# Nanobody variants against an SIS domain-containing protein

The target is an SIS domain-containing protein from Alteromonadaceae.

Target sequence: MQELIKQSFTESIHTKIAALDVLAPIIETAAMTMLNALLAEKKIICCGESFSHPISLILANALNYKLEHERPGLPAITLCPDPMLSSMLSDEDQATQQFAIQLRAIAQAGDVLVIISSHPNSPTALRTIEAALSKDMLVVALTGSDGGEIAGLLGPNDVEIRVPSDIPIRINEVHQLVTHSICDAIEKTLFPGM

Starting nanobody, numbered sequentially along the chain: QWQLVESGGGLVQAGGSLRLSCTASGFTVSDFKMGWYRQTAGNEREWVAFIWRSGGTNYADSVKGRFTISRDNAKNTVYLQMNSLKPEDTAVYYCAATRVMGGEIYQYWGQGTPVTVSS

The two are predicted to dock like this:
Amino acid sequence: MQELIKQSFTESIHTKIAALDVLAPIIETAAMTMLNALLAEKKIICCGESFSHPISLILANALNYKLEHERPGLPAITLCPDPMLSSMLSDEDQATQQFAIQLRAIAQAGDVLVIISSHPNSPTALRTIEAALSKDMLVVALTGSDGGEIAGLLGPNDVEIRVPSDIPIRINEVHQLVTHSICDAIEKTLFPGM
Amino acid sequence: QWQLVESGGGLVQAGGSLRLSCTASGFTVSDFKMGWYRQTAGNEREWVAFIWRSGGTNYADSVKGRFTISRDNAKNTVYLQMNSLKPEDTAVYYCAATRVMGGEIYQYWGQGTPVTVSS
Repeated sequence: MQELIKQSFTESIHTKIAALDVLAPIIETAAMTMLNALLAEKKIICCGESFSHPISLILANALNYKLEHERPGLPAITLCPDPMLSSMLSDEDQATQQFAIQLRAIAQAGDVLVIISSHPNSPTALRTIEAALSKDMLVVALTGSDGGEIAGLLGPNDVEIRVPSDIPIRINEVHQLVTHSICDAIEKTLFPGM
Repeated sequence: QWQLVESGGGLVQAGGSLRLSCTASGFTVSDFKMGWYRQTAGNEREWVAFIWRSGGTNYADSVKGRFTISRDNAKNTVYLQMNSLKPEDTAVYYCAATRVMGGEIYQYWGQGTPVTVSS
């Protein structure tokens, strides 16, 4: 039993070590993209499916309230599943549009979509990114594996943070660290001395 | 090349008022998030008030209702009006400007202006 637990820790550590030098400059770029938007008084729209949804909630709440240090709230929201909208869309065979519809209604040019996906070919994620680009948003995508179709949608000003793993739970563990690292960088830059 | 200069500090009795000024040279204050911080001896610097590019403002809970941050774009100056001063407000007050440009974070600090509130 302890050997299985230790193996899980070892896999997580190895994934983080593999990600460190490759992802550190990319995470900095993502933080700068979000900082620029916040300084222009735009908002961060967070999104994630399944096990990535809680990570998107943590990101938005860390921005809205705080990560570790007292400071003013920053504008962020999470796209959440809506049971009424999901039912209406399923009736029309449009279930993959649920976040895209919400995004089109609330996004403004210069807003940033932060989308968290451990499954790089998710149709829902693809529809959400397409909607963001049509609204002249910038996209920060937290991905894994080979980046899949998500990587192909992103333009030169968008950011992909691709975790070097094929195991979704190990990818999500790095995604959590990435969101904390970004929030910490943003918080310390906007409110220095904390 | 870029500079912030604070002025207006001094000694004042509790309940009194002071107005701090922060004048920028080398950049335009309305292009930056401008802010005031303060530091007491032996402690870390804490934020006091901010003014965003749009003119929106934020205040620390300890000064809310007593302090007002404002901006005069014609004079390229940011002010901190401090009313109903308390001995706890005694600190060195710093002006700061923050912006991201070309992928770089630019954060500039003034030299500080001391404020002493006597009981």

All structures and binding effects described here are computed, and none has been measured.

1. The first candidate changes serine 54 to arginine in the binder's CDR2 and glycine 103 to valine in CDR3. Computed binding goes down sharply, so the starting design remains the baseline. Ser54 hydrogen-bonds to target Glu41 through both backbone and side chain, while Gly103 only grazes target Met32. The candidate cannot be placed reliably on the target. Either larger side chain might crowd the interface, but their effects cannot be separated.

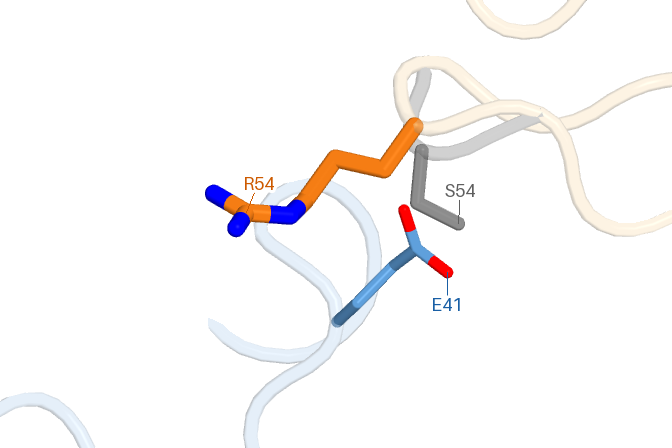
Serine 54 to arginine near target Glu41, with the variant overlaid on the earlier design's pose, the old side chain gray, the new one orange and the target blue. Only one of the repeated predictions is pictured each time, with dashes for its possible hydrogen bonds; the text follows the consensus of the predictions, so the two can differ.

2. With glycine 56 to serine in CDR2, computed binding goes up, and this candidate becomes the baseline. Gly56 has no consistent contact, and Ser56 only brushes target Glu41. The gains appear in the binder's framework: Tyr37 meets target Phe191, Trp109 meets target Gly193, and Trp47 hydrogen-bonds to the backbone of target Glu70. Serine is less flexible than glycine, so it may help by steadying the loop.

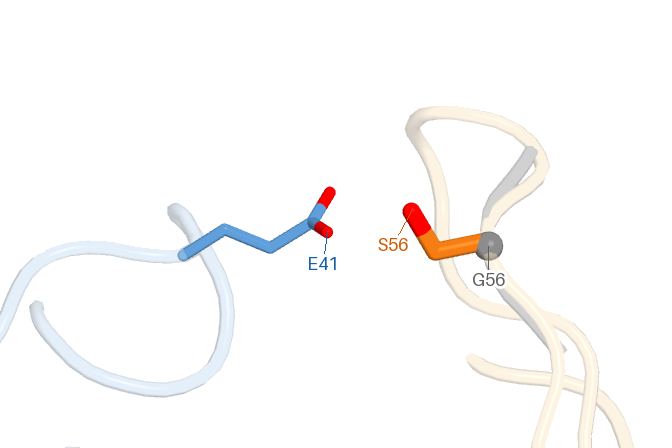
Glycine 56 to serine, shown with target Glu41.

3. Serine 56 to alanine and valine 100 to isoleucine together leave computed binding about level, and the baseline is kept. Ala56 skims target Glu41 as serine does. In CDR3, Val100 rests against target Asn36 and Leu39, whereas Ile100 reaches Met32, Leu35 and Leu39 on the same helix. Binder Trp52 also picks up Leu39. The added hydrophobic contact brings no net predicted benefit in this pairing.

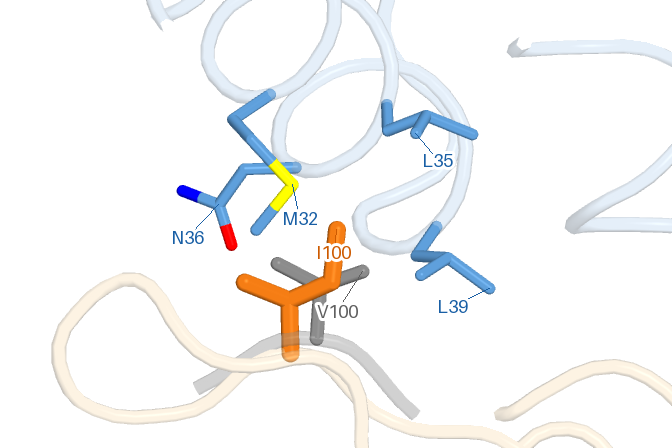
Valine 100 to isoleucine, with target Met32, Leu35, Asn36 and Leu39.

4. Asparagine 58 to leucine in CDR2 is paired with glutamate 104 to leucine in CDR3. Computed binding goes far down, and neither edit is kept. In the baseline, Asn58 lies against target Pro72 and Glu104 just reaches target Met32. Although both target residues are nonpolar, the double leucine variant yields no dependable model of the complex, so there are no new contacts to explain the drop.

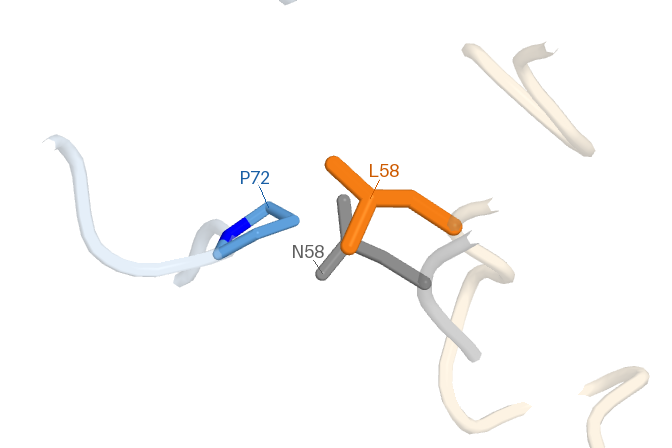
Asparagine 58 to leucine, shown with target Pro72.

5. Changing arginine 53 to asparagine and asparagine 58 to tyrosine, both in CDR2, sends computed binding down. The baseline stands. Arg53 lightly touches target Leu39, Ala40 and Glu41, and Asn58 sits against target Pro72, but neither replacement holds a contact. Binder Trp52 gains target Leu39, while Trp47 loses its hydrogen bond to target Glu70. Lost contact at either edited position could account for the decline.

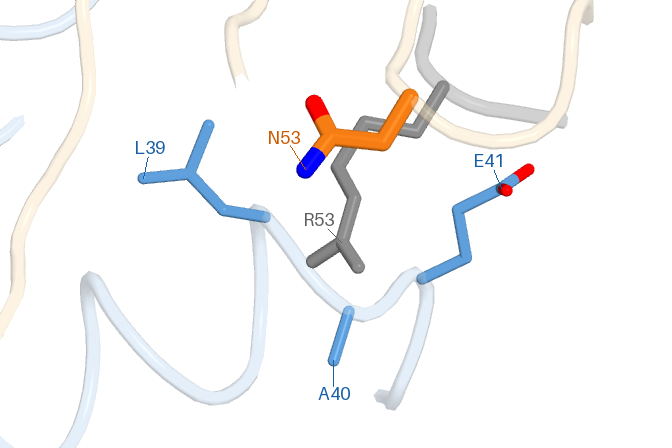
Arginine 53 to asparagine, with target Leu39, Ala40 and Glu41.

6. On its own, threonine 98 to glutamate in CDR3 takes computed binding steeply down, so threonine stays. Thr98 sits at the edge of contact with target Leu39, Thr189 and Pro192, and the glutamate variant has no trustworthy placement. A likely reason is that this largely nonpolar spot offers a longer, charged side chain little room and no compensating charge.

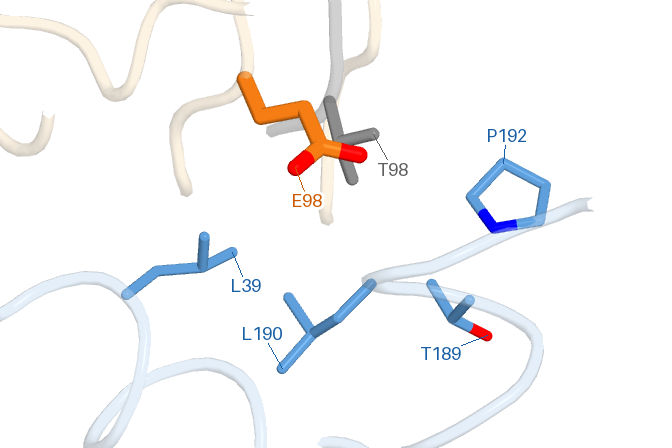
Threonine 98 to glutamate among target Leu39, Thr189, Leu190 and Pro192.

7. This candidate changes serine 56 to tyrosine, and computed binding goes down, leaving the baseline in place. Despite its size, the ring makes no more contact with target Glu41 than serine does. Elsewhere, binder Tyr37 loses target Phe191, and binder Trp47 loses both target Arg71 and its bond to the Glu70 backbone. The extra bulk may disturb how the framework sits.

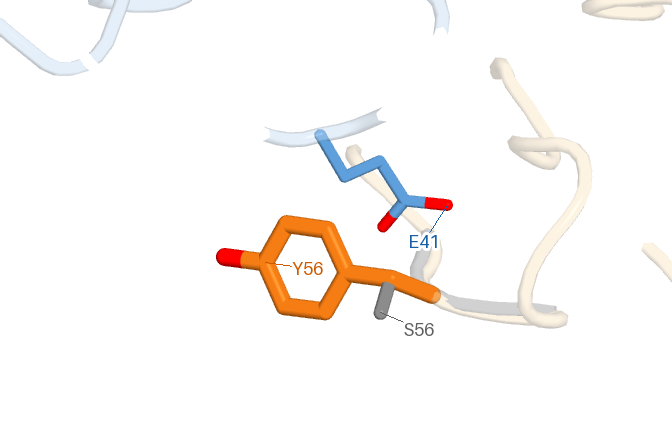
Serine 56 to tyrosine beside target Glu41.

8. After the edit of serine 56 to proline, computed binding goes down and Ser56 is retained. Contact with target Glu41 remains marginal. Binder Lys33 no longer rests on target Leu190, and binder Tyr37 loses target Phe191 along with a hydrogen bond to the Pro192 backbone. Proline restricts the backbone and lacks an amide hydrogen, so it may impose a loop shape that fits less well.

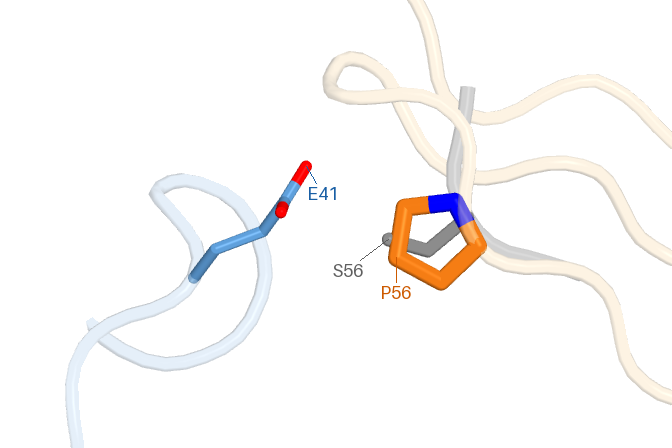
Serine 56 to proline beside target Glu41.

9. Two CDR2 edits, tryptophan 52 to tyrosine and arginine 53 to lysine, bring computed binding down, and the baseline is unchanged. Trp52 lies against target Glu41 and Leu74. The smaller Tyr52 keeps Glu41 but trades Leu74 for Leu39, and Lys53 loses arginine's light contacts. Binder Ser56 gains a hydrogen bond to Glu41, but binder Tyr37 and Trp47 lose theirs to the target backbone, and Lys33 stops packing against target Leu190. The smaller ring may fill the site less well, though neither edit is tested alone.

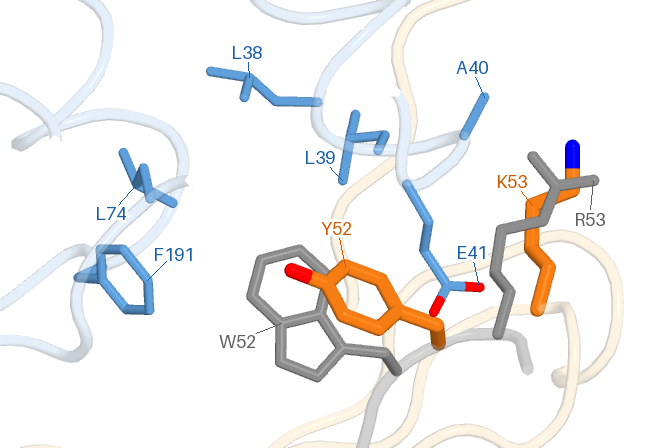
Tryptophan 52 to tyrosine and arginine 53 to lysine, with target residues including Leu39, Glu41, Leu74 and Phe191.

10. Lysine 33 to leucine in CDR1 comes with serine 54 to glycine in CDR2. Computed binding goes up, and both edits enter the baseline. Leu33 keeps lysine's packing against target Leu39 and Leu190 but gives up a hydrogen bond to the Leu190 backbone. Gly54 retains only the backbone bond to target Glu41. Binder Trp52 gains target Leu39 and Phe191, while Trp47 loses its bond to target Glu70. Better hydrophobic packing, with no charge between the target leucines, plausibly outweighs the lost bonds, but the credit belongs to the pair.

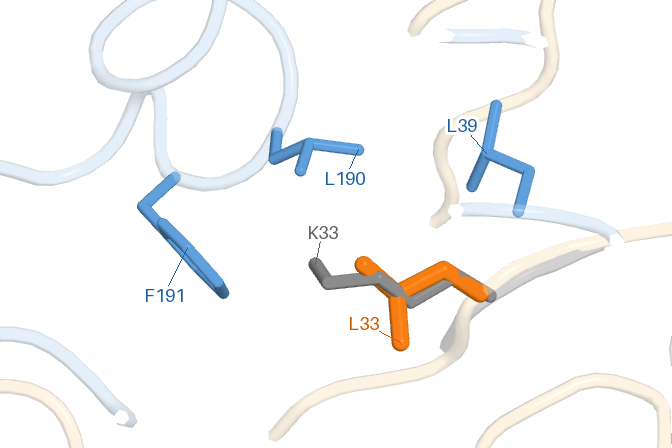
Lysine 33 to leucine, with target Leu39, Leu190 and Phe191.

11. When arginine 53 to lysine is combined with arginine 99 to serine, computed binding goes up, making this the baseline. Lys53 settles against target Leu39, which Arg53 only grazes. In CDR3, Ser99 has the same faint contact with Leu39 as Arg99. Lysine's aliphatic stem suits a leucine neighbor, yet the same edit makes no steady contact in candidate 9. The gain may therefore depend on the surrounding residues or come from removing Arg99.

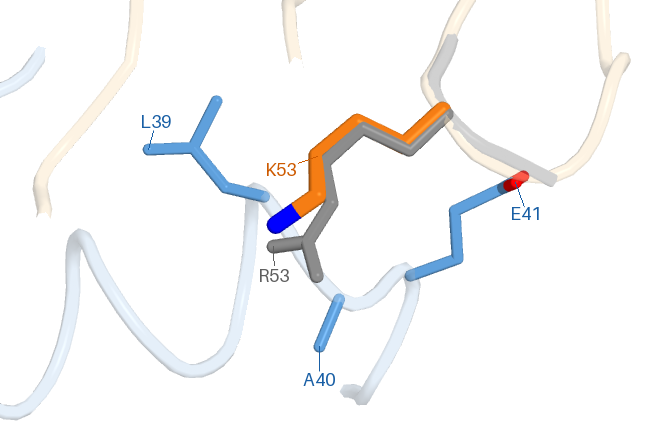
Arginine 53 to lysine, with target Leu39, Ala40 and Glu41.

12. Lysine 53 to methionine plus serine 56 to asparagine leaves computed binding essentially unchanged, and neither is carried forward. Met53 leans on target Leu39 as lysine does. Asn56 hydrogen-bonds to target Glu41, as Ser56 does in the current baseline. The matching contacts suggest that a nonpolar stem matters more than charge at 53, and that another small hydrogen-bond donor can serve at 56.

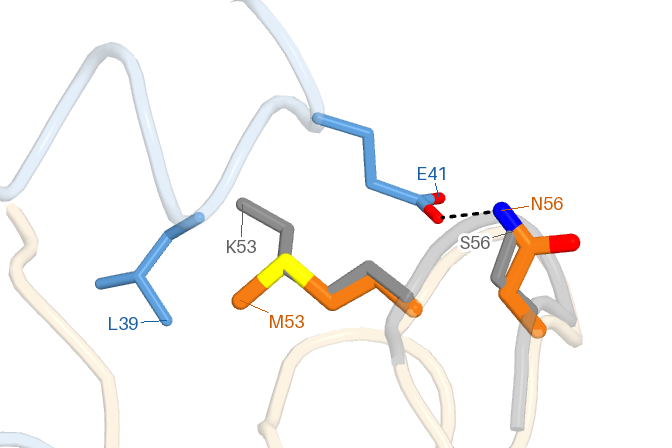
Lysine 53 to methionine and serine 56 to asparagine, with target Leu39 and Glu41.

13. The edits here are leucine 33 to valine and glycine 54 to lysine. Computed binding goes down by a wide margin, and the baseline holds. The shorter Val33 keeps target Leu39 but no longer reaches Leu190. Lys54 preserves the backbone bond to target Glu41 and packs against that residue, but brings its positive charge close to target Lys42. Lost packing and charge repulsion may both contribute.

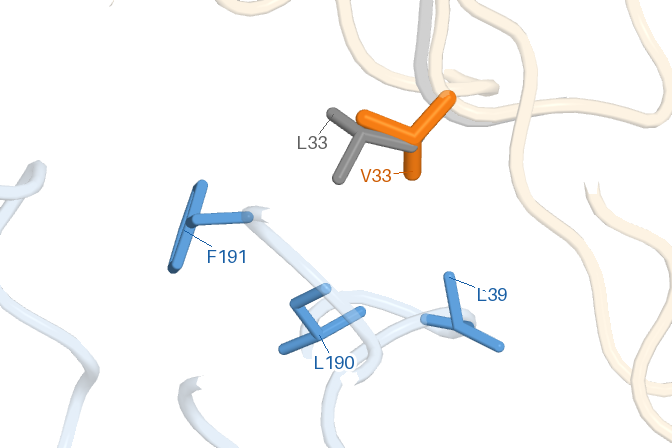
Leucine 33 to valine, with target Leu39, Leu190 and Phe191.

14. In CDR3, threonine 98 to isoleucine and valine 100 to leucine drive computed binding sharply down, and both are dropped. Ile98 presses on target Leu39, which threonine hardly touches, while Leu100 keeps target Met32 and Asn36 but loses Leu39. Binder Ile105 gains target Leu35. However, binder Leu33 loses target Leu190, and Trp52 loses target Leu39 and Phe191. The larger side chains may wedge these neighbors away from the hydrophobic patch.

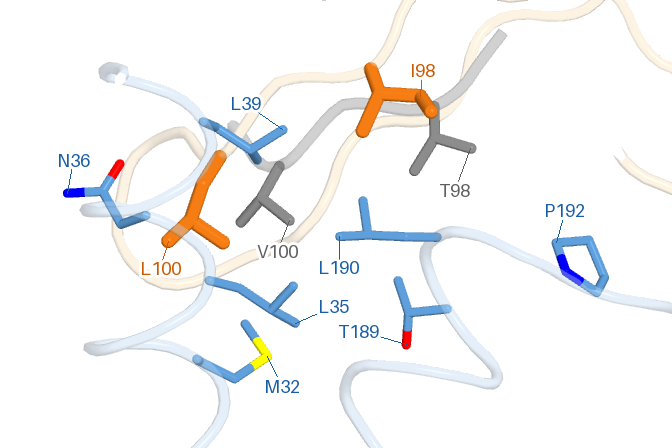
Threonine 98 to isoleucine and valine 100 to leucine, with target residues including Met32, Asn36, Leu39 and Leu190.

15. With phenylalanine 50 to tryptophan in CDR2 and valine 100 to serine, computed binding goes far down, so the baseline stays. Trp50 adds target Leu74 and Leu190 to phenylalanine's contacts with Pro72 and Phe191. Ser100 hydrogen-bonds to target Asn36 but gives up Met32 and Leu39. Binder Tyr37 and Lys53 gain bonds to the target backbone, and Trp47 reaches Phe191, yet Leu33 and Trp52 lose the same contacts as in candidate 14. The larger ring may displace them, and serine may leave the helix poorly covered.

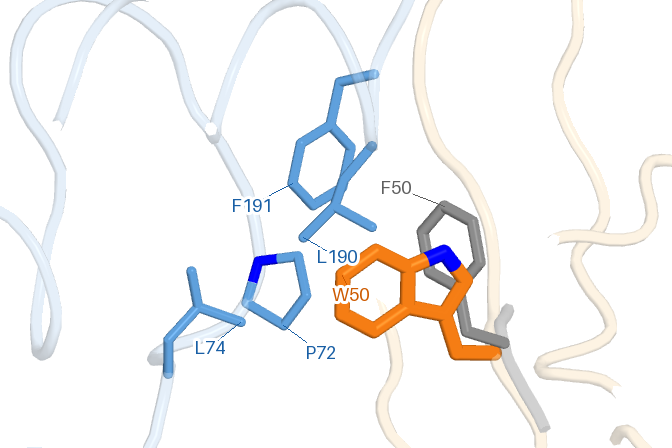
Phenylalanine 50 to tryptophan, with target Pro72, Leu74, Leu190 and Phe191.

16. Threonine 98 to methionine accompanies isoleucine 105 to tryptophan in CDR3. Computed binding goes down heavily, and neither edit is adopted. Met98 only brushes target Leu39. Trp105 extends isoleucine's contacts with target Met32 and Thr189 to Leu35, Leu39 and Leu190, but the binder shifts position. Its Tyr37 and Trp47 gain contacts along target residues 190 to 192, while Leu33, Trp47 and Phe50 lose target Leu190, Arg71 and Pro72, respectively. The added bulk seems to force a less favorable fit.

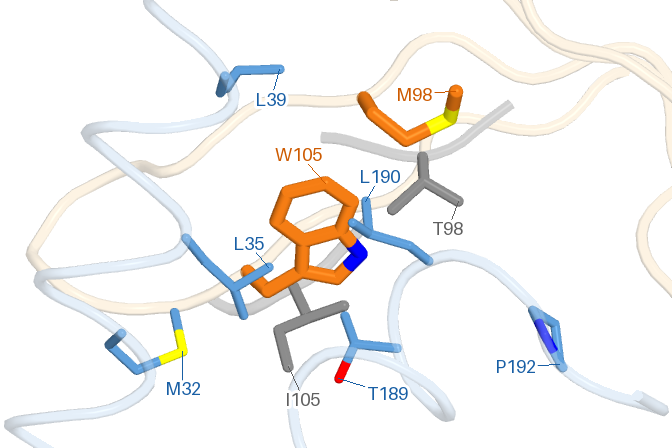
Threonine 98 to methionine and isoleucine 105 to tryptophan, with target Met32, Leu35, Leu39, Thr189, Leu190 and Pro192.

The best design overall is candidate 11, whose computed binding is far above that of the start. It carries lysine 33 to leucine, arginine 53 to lysine, serine 54 to glycine, glycine 56 to serine and arginine 99 to serine.

Final sequence: QWQLVESGGGLVQAGGSLRLSCTASGFTVSDFLMGWYRQTAGNEREWVAFIWKGGSTNYADSVKGRFTISRDNAKNTVYLQMNSLKPEDTAVYYCAATSVMGGEIYQYWGQGTPVTVSS

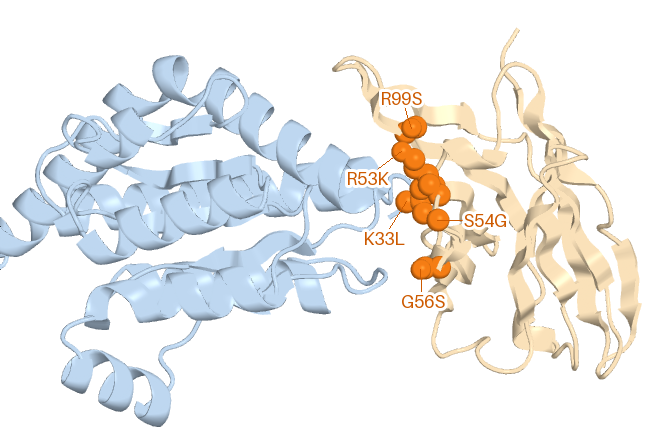
The final complex, with the target pale blue, the binder pale orange and the side chains that differ from the start as orange spheres.

The predictions favor a binder that covers target Leu39, Leu190 and Phe191 with well-fitted hydrophobic side chains. Leucine at 33 spans both target leucines, Phe50 and Trp52 meet Phe191, and lysine or methionine at 53 rests on Leu39. Valine, or perhaps isoleucine, at 100 and isoleucine at 105 cover the helix around target Met32. The framework's Tyr37, Trp47 and Trp109 hold the target's C-terminal tail, Gln107 bonds to the backbone of target Thr189, and Trp47 and Asn58 meet target Pro72. Near target Glu41, the favored arrangement is glycine at 54, bonding through its backbone, with a small residue such as serine or asparagine at 56.

The predictions disfavor tyrosine or proline at 56 and glutamate at 98. Paired edits also argue, less directly, against long positive side chains at 54, smaller residues at 33 or 52, leucine or tyrosine at 58, leucine or serine at 100, and extra bulk at 50, 98 or 105. New contacts from a larger side chain are not expected to help when they cost Leu33 or Trp52 their packing.